A tryptophan near the end of a helix lay at the heart of this site on a DUF1871 domain-containing protein from Bacteroidota, with charged helical residues on one side and a loop on the other. The binder was a nanobody, and both chains are numbered sequentially here, without an antibody scheme. All structures and binding effects were computed, not measured, and could be mistaken.

Target sequence: MTFSEKKIYDAIDLILWEDWDPIGINDNENIRDEYQGYTPLIFRLKMQGADEVKISKYLFELAWENMGMTSDMEHCRFVAHKIFEI

Starting nanobody: QVQLQESGGGLVQPGGSLRLSCAASGFAFDDYVVSWVRQAPEKGLEWVSTILDVRPRGYYKDSVKGRFTVSRDNAKNTLYLQMNSLKPEDAAQYYCARINRFDPRTGEPIVDLRGQGTQVTVSS

Backbone model:
Amino acid sequence: MTFSEKKIYDAIDLILWEDWDPIGINDNENIRDEYQGYTPLIFRLKMQGADEVKISKYLFELAWENMGMTSDMEHCRFVAHKIFEI
Amino acid sequence: QVQLQESGGGLVQPGGSLRLSCAASGFAFDDYVVSWVRQAPEKGLEWVSTILDVRPRGYYKDSVKGRFTVSRDNAKNTLYLQMNSLKPEDAAQYYCARINRFDPRTGEPIVDLRGQGTQVTVSS
Repeated sequence: MTFSEKKIYDAIDLILWEDWDPIGINDNENIRDEYQGYTPLIFRLKMQGADEVKISKYLFELAWENMGMTSDMEHCRFVAHKIFEI
Repeated sequence: QVQLQESGGGLVQPGGSLRLSCAASGFAFDDYVVSWVRQAPEKGLEWVSTILDVRPRGYYKDSVKGRFTVSRDNAKNTLYLQMNSLKPEDAAQYYCARINRFDPRTGEPIVDLRGQGTQVTVSS
């Protein structure tokens, strides 16, 4: 992983914790790693050139599959825009 | 034009089977989560089944697991629902829909697009 790729990876990791947070737990640093299993998946999408619509769909599906029906597509589009702009 | 169109509904006896189809036009399934939802008379909209791309498999409401099978043909932009062992409680207008979110209190799906639906009637 290049230095530039690591910067993108770390930015995605932070965005998932701070902005995505589909179950509302980001006020507890003791579980900071809760979403880190998803970072490689989103990073792969970013590196493959996925657009905001694709990234938002993936975020929506991950929240649905793993955390129940707590995801919101408009929120996921907001998060996906931040990821796309990195 | 962006559209969803359901078909395949009908009248069956309890224990019977139906296969529903949902044809999409004007958008690709790759970009949206399209699901089967249903509405019985004087009831709210209820989620039934979906396919997710993140881990490709069918997801089902508990009461239909083992009886219903969702599938998709991306080349035809079409979603299917095979309904077996139908019960009177399955009678409803069935829609395919793009789900935007769920009501956090009730779990009711909030959709931004659906078709006109197809009626499923189960009677002895």

Binder residues V33, W47, T50, L52, I99 and F102 surrounded that tryptophan, W64. CDR1 lay against target V53 and K57, CDR2 covered the acidic pair E61 and E65, and CDR3 ran along the loop leading to M73. Each trial began from the best design so far, the incumbent.

Trial 1 changed I to L at position 99 in CDR3, where the isoleucine had rested against target W64. The variant was predicted to perform better than the start and became the incumbent. The leucine reached target F60 as well as W64. Moving the branch one carbon outward probably let the same hydrophobic volume fit the aromatic rings better.

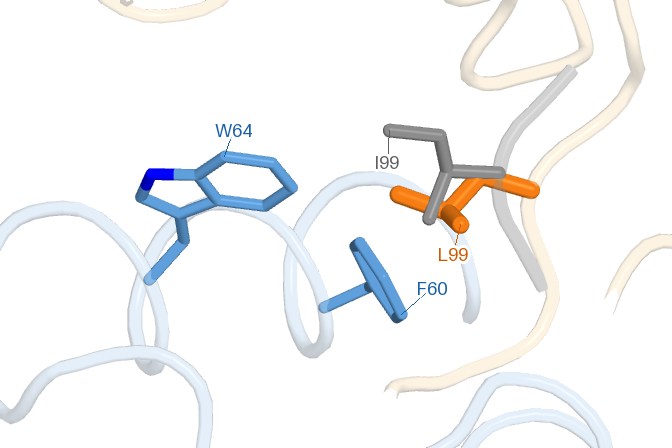
I to L at position 99 beside target F60 and W64, with the old side chain gray, the new one orange and target residues blue. Throughout, dashed lines are the polar contacts of just the one model drawn; the text goes by what most predictions agree on, which may be fewer bonds.

Trial 2 combined Y to D at position 59 in CDR2 with G to Q at position 107 in CDR3. The tyrosine had leaned on target W64, while the glycine had no lasting contact. With these mutations, predicted binding went up, and both were kept. D59 formed a hydrogen bond to W64, presumably through the indole NH, despite lying near the like charge of target E65. Q107 found no steady partner, making the aspartate the likelier contributor, though this trial could not separate them.

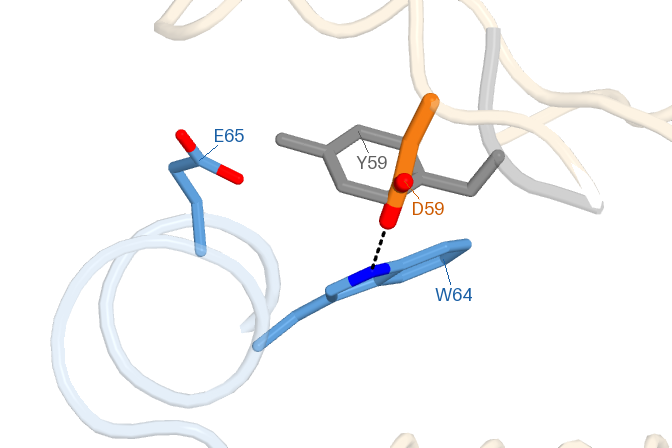
Y to D at position 59, with target W64 and E65.

Trial 3 made R to P at position 55 in CDR2, replacing an arginine that lay against target E65 and formed a salt bridge with it. Once proline was introduced, the modelled binder was neither tighter nor weaker, and the incumbent stayed. The ring still touched E65. The salt bridge may have been worth little, as is common where water competes for surface charges.

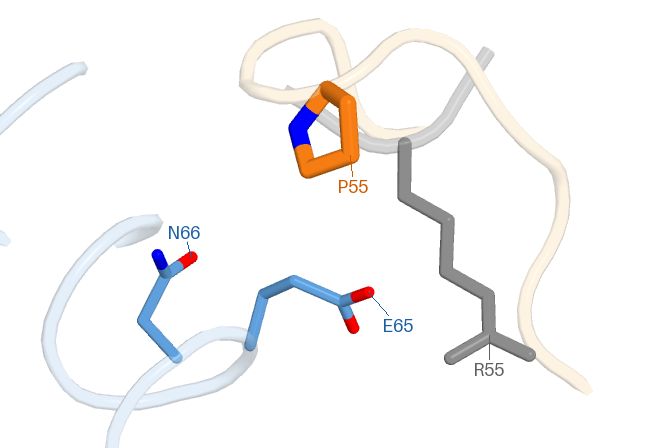
R to P at position 55, with target E65 and N66.

Trial 4 altered CDR1 with D to Y at position 31 and Y to H at position 32. The aspartate had touched target V53, and the tyrosine had only grazed K57 and R77. This pair was predicted to bind more loosely and was dropped. Y31 lay against target V53 and K54, while H32 brushed K57. Farther away, binder F102 lost a backbone hydrogen bond to target S71, so a shift in seating may have outweighed the added local contact.

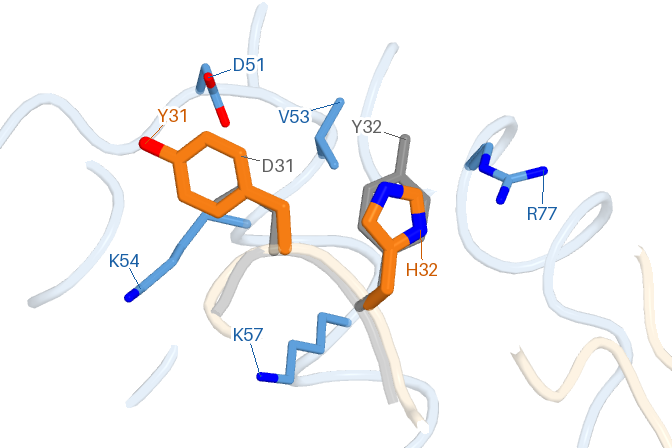
D to Y at position 31 and Y to H at position 32, with target V53, K54, K57 and R77.

Trial 5 paired L to K at position 52 in CDR2 with P to F at position 104 in CDR3. The leucine had covered target E61 and W64, and the proline had nestled against W64, G68 and M69. The mutant's computed binding was diminished, so the incumbent stood. K52 gained a salt bridge to target E65, but F104 retained only G68. Either losing the proline's compact fit or putting a charge beside the tryptophan could have been responsible.

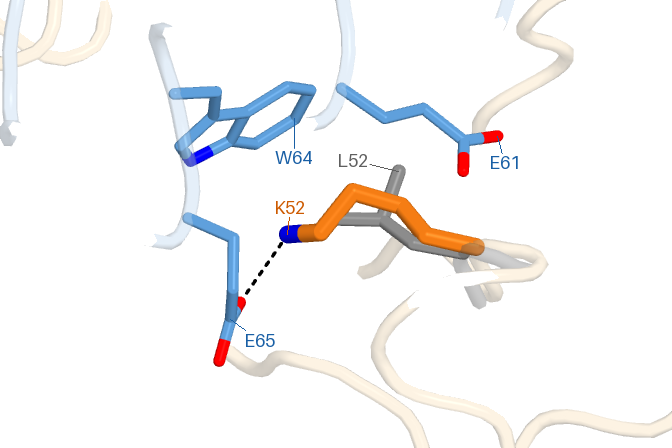
L to K at position 52, with target E61, W64 and E65.

Trial 6 tried D to Q at position 30 in CDR1 and D to V at position 59. D30 had made backbone hydrogen bonds to target K54 and K57, and D59 had bonded to W64. The variant was predicted to perform on par with the incumbent and was not kept. Q30 held only the K57 bond, V59 made nonpolar contact with W64, and binder R57 gained a salt bridge to target E65. The hydrogen bond at position 59 therefore seemed replaceable.

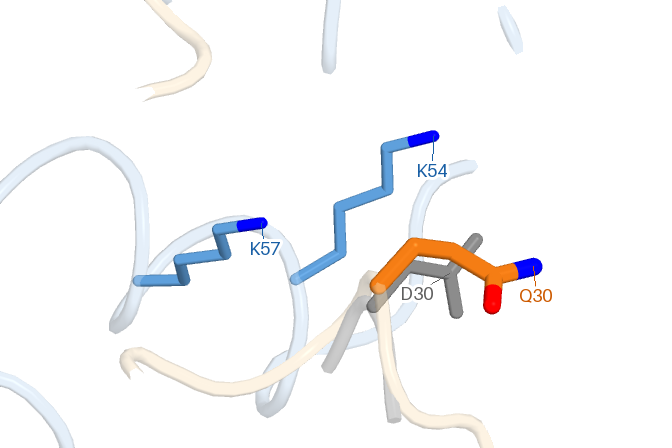
D to Q at position 30, with target K54 and K57.

Trial 7 changed R to P at position 101 in CDR3, where the arginine had lain across target T70 and paired with the charge of D72. Predicted binding went down sharply, and the mutation was discarded. The complex could not be placed reliably, leaving no new contacts to read. Proline restricts the backbone and lacks an amide hydrogen, so it may have distorted the stretch whose flanking residues bonded to the main chain of target S71 and M73.

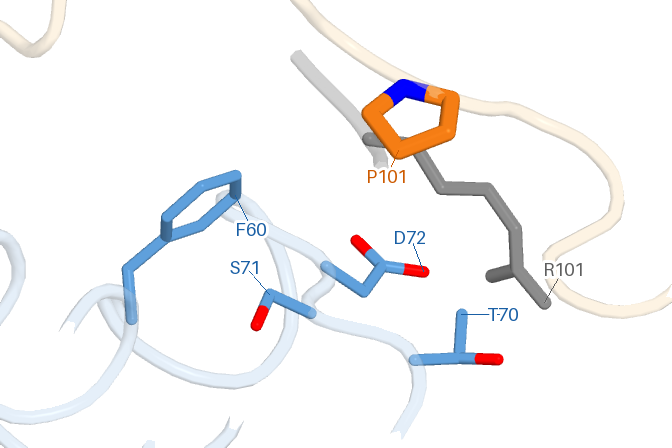
R to P at position 101, laid onto the earlier design's pose, with target F60, T70, S71 and D72.

Trial 8 joined D to Y at position 59 with N to L at position 100 in CDR3. The aspartate had bonded to target W64, and the asparagine had shared a main-chain hydrogen bond with M73. With both introduced, the nanobody became a weaker predicted binder, and neither was retained. L100 kept the main-chain bond, whereas Y59 bonded to target E65 instead of W64. That exchange was a plausible cost, although the leucine could also have contributed.

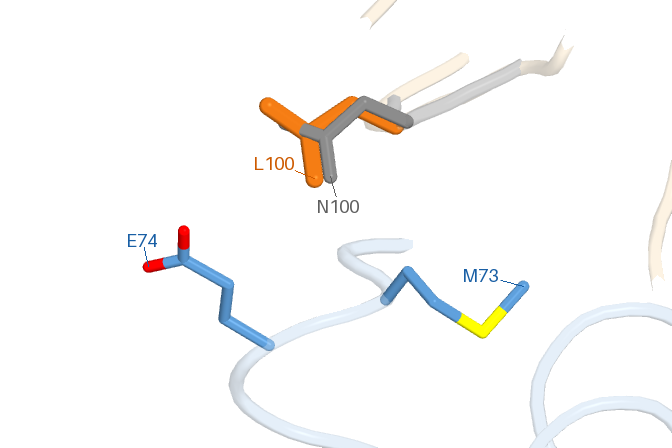
N to L at position 100, with target M73 and E74.

Trial 9 made V to L at position 54 in CDR2 and N to Q at position 100. The valine had touched target Y58, E61 and E65, with a backbone bond to E61, while the asparagine held M73. This variant was predicted to bind more tightly and became the incumbent. Both backbone bonds survived, and L54 traded Y58 for target L62. Contact between the two leucines offered a reasonable explanation, but neither mutation was tested alone.

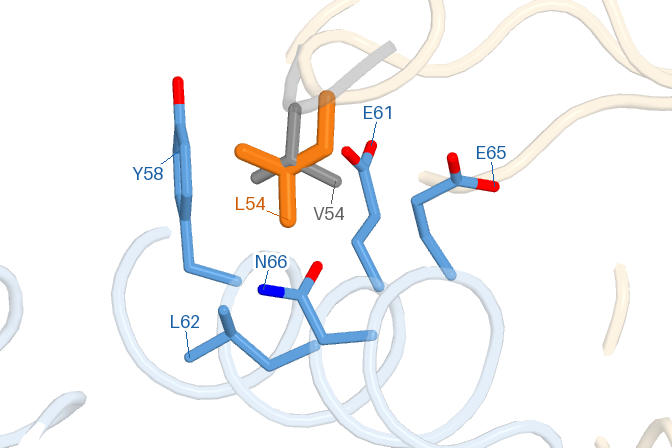
V to L at position 54, with target Y58, E61, L62 and E65.

Trial 10 combined R to P at position 55 with I to E at position 110 in CDR3. The arginine had still paired with target E65, and the isoleucine had no steady contact. Modelled binding was preserved, and the incumbent remained. P55 touched E65, while E110 found no lasting partner. Binder R57 picked up a salt bridge to E65, perhaps making up for the one removed.

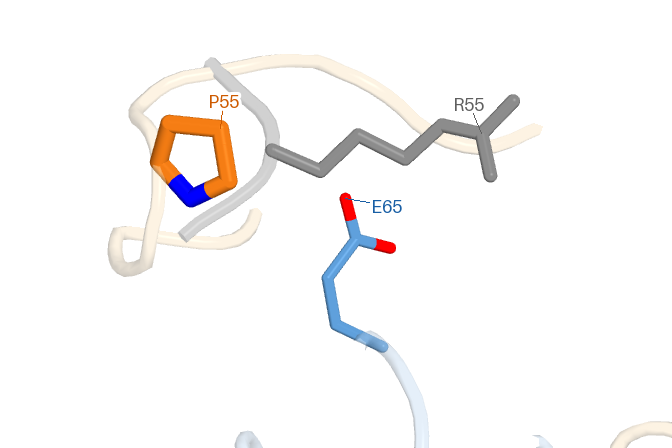
R to P at position 55, with target E65.

Trial 11 changed R to Y at position 101 and D to N at position 103. Both original CDR3 residues had touched target T70, the aspartate also hydrogen bonding to it and the arginine forming a salt bridge with D72. The variant's predicted performance matched the incumbent's, and it was not adopted. Y101 rested on T70 without the salt bridge, and N103 only skimmed T70. Neither polar interaction appeared indispensable, at least with a large side chain covering the threonine.

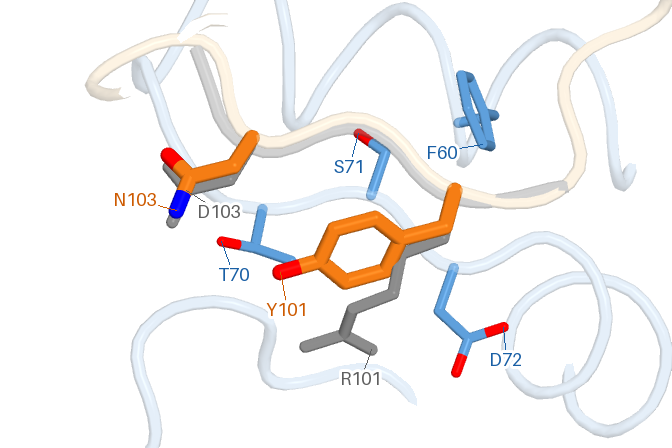
R to Y at position 101 and D to N at position 103, with target T70, S71 and D72.

Trial 12 paired D to H at position 53 in CDR2 with R to S at position 101. The aspartate had a salt bridge to target K57 and hydrogen bonds to Y58 and E61, while the arginine engaged T70 and D72. Expected binding went down, and the pair was dropped. H53 kept the hydrogen bonds and S101 bonded to the backbone of target S71, but both salt bridges vanished, as did that between binder D31 and target K54. The cost may have come from lost charge pairing, from uncovering T70, or both.

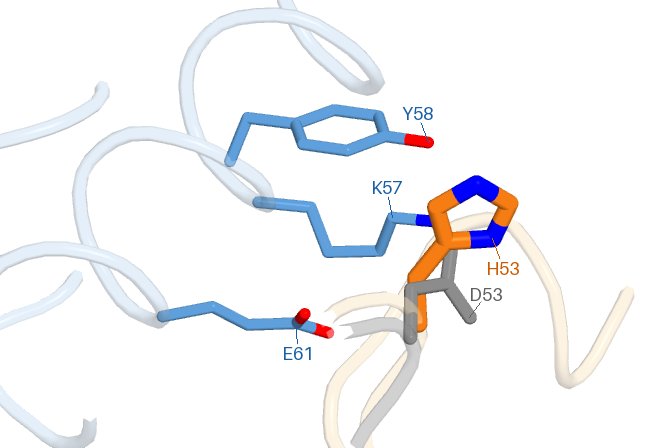
D to H at position 53, with target K57, Y58 and E61.

Trial 13 made V to Q at position 33 in CDR1 and F to V at position 102 in CDR3. The valine had sat against target F60, and the phenylalanine against W64 with its backbone bonded to S71. The nanobody became a weaker binder in the prediction, leaving the incumbent in place. Q33 added a hydrogen bond to target E61, while V102 touched W64 and M69 but lost the S71 bond. A polar group beside F60 and the changes at 102 were both plausible liabilities.

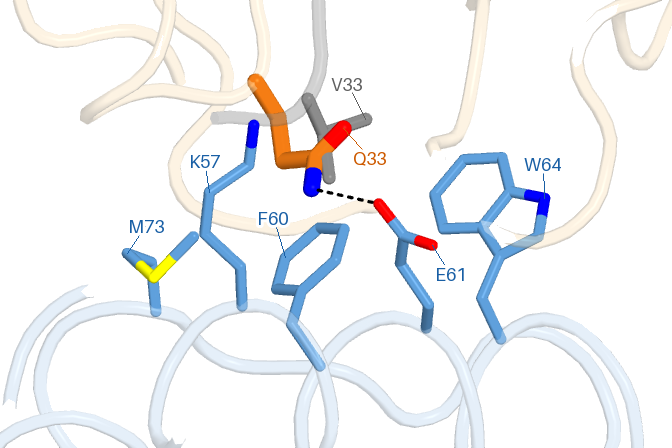
V to Q at position 33, with target K57, F60, E61 and W64.

Trial 14 changed only V to N at position 33, replacing the same contact with target F60. This variant was predicted to bind far more loosely and was rejected. N33 touched target K57 and F60, while binder D53 lost its hydrogen bond to Y58 and binder L54 left E65. These modest changes hardly explained so large a drop. The likelier cost was shielding an amide from water against an aromatic ring, which would also fit the glutamine result.

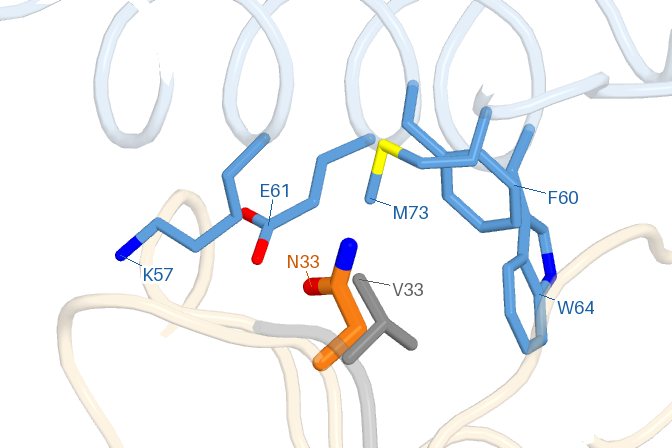
V to N at position 33, with target K57, F60, E61 and W64.

Trial 15 combined R to P at position 55 with D to Y at position 59, replacing the partners of target E65 and W64, respectively. Computed binding was diminished, and the incumbent held. P55 touched E65, and Y59 again bonded to E65 instead of W64. Since the proline had made little difference earlier, the tyrosine was the stronger suspect.

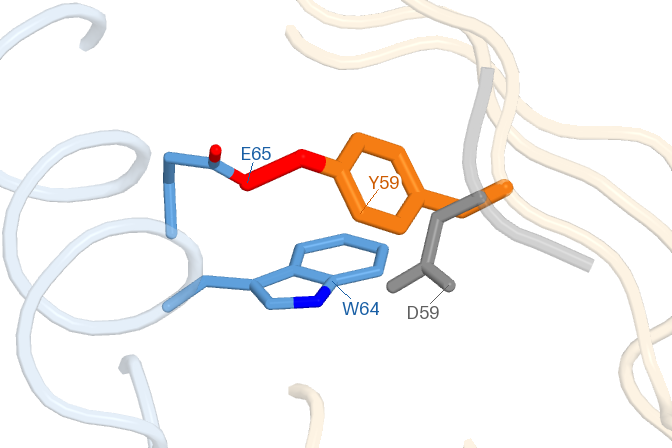
D to Y at position 59, with target W64 and E65.

Trial 16 made L to I at position 99 and Q to H at position 100. The leucine had spanned target F60 and W64, and the glutamine had bonded to the backbone of M73. The variant was predicted to perform worse than the incumbent and was not kept. I99 reached only F60. H100 retained the backbone bond and touched target E74, but binder R101 lost its T70 contact and D72 salt bridge. The result agreed with the earlier preference for leucine, though the histidine may have shared the blame.

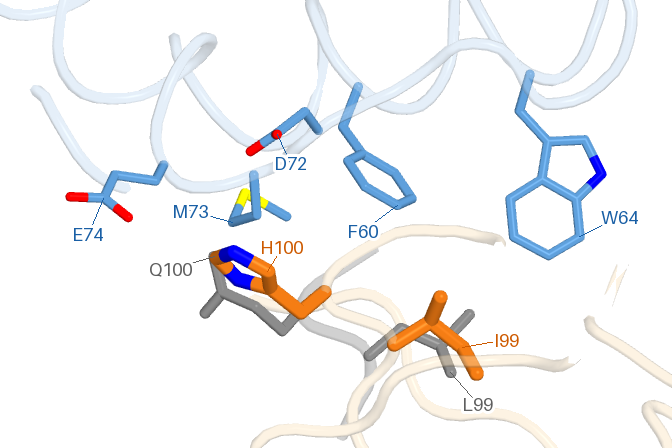
L to I at position 99 and Q to H at position 100, with target F60, W64, D72, M73 and E74.

The best design overall came from trial 9 and carried L54, D59, L99, Q100 and Q107. It was predicted to bind far better than the start, with a confidently modelled interface.

Final nanobody: QVQLQESGGGLVQPGGSLRLSCAASGFAFDDYVVSWVRQAPEKGLEWVSTILDLRPRGDYKDSVKGRFTVSRDNAKNTLYLQMNSLKPEDAAQYYCARLQRFDPRTQEPIVDLRGQGTQVTVSS

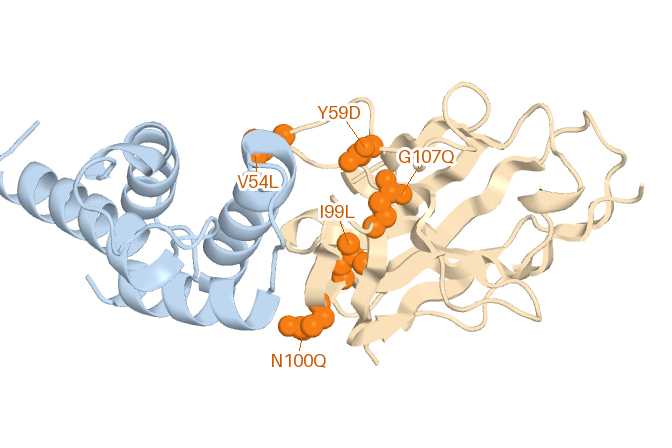
The final complex, with the target pale blue, the binder pale orange and side chains differing from the start as orange spheres.

The predictions favored a close, largely nonpolar fit around target F60 and W64, most clearly valine at binder position 33 and leucine at 99, supported by W47, T50, L52, F102 and P104. Position 59 suited a small residue touching W64, either aspartate or valine. Along the helix, the favored design placed L54 against target L62 and D53 opposite K57. Along the loop, it held main-chain hydrogen bonds through positions 100 and 102, with a large side chain at 101 over target T70, while the salt bridges from 55 and 101 appeared negotiable. The predictions argued against tyrosine at 59 and, most strongly, against polar asparagine at 33 and proline at 101.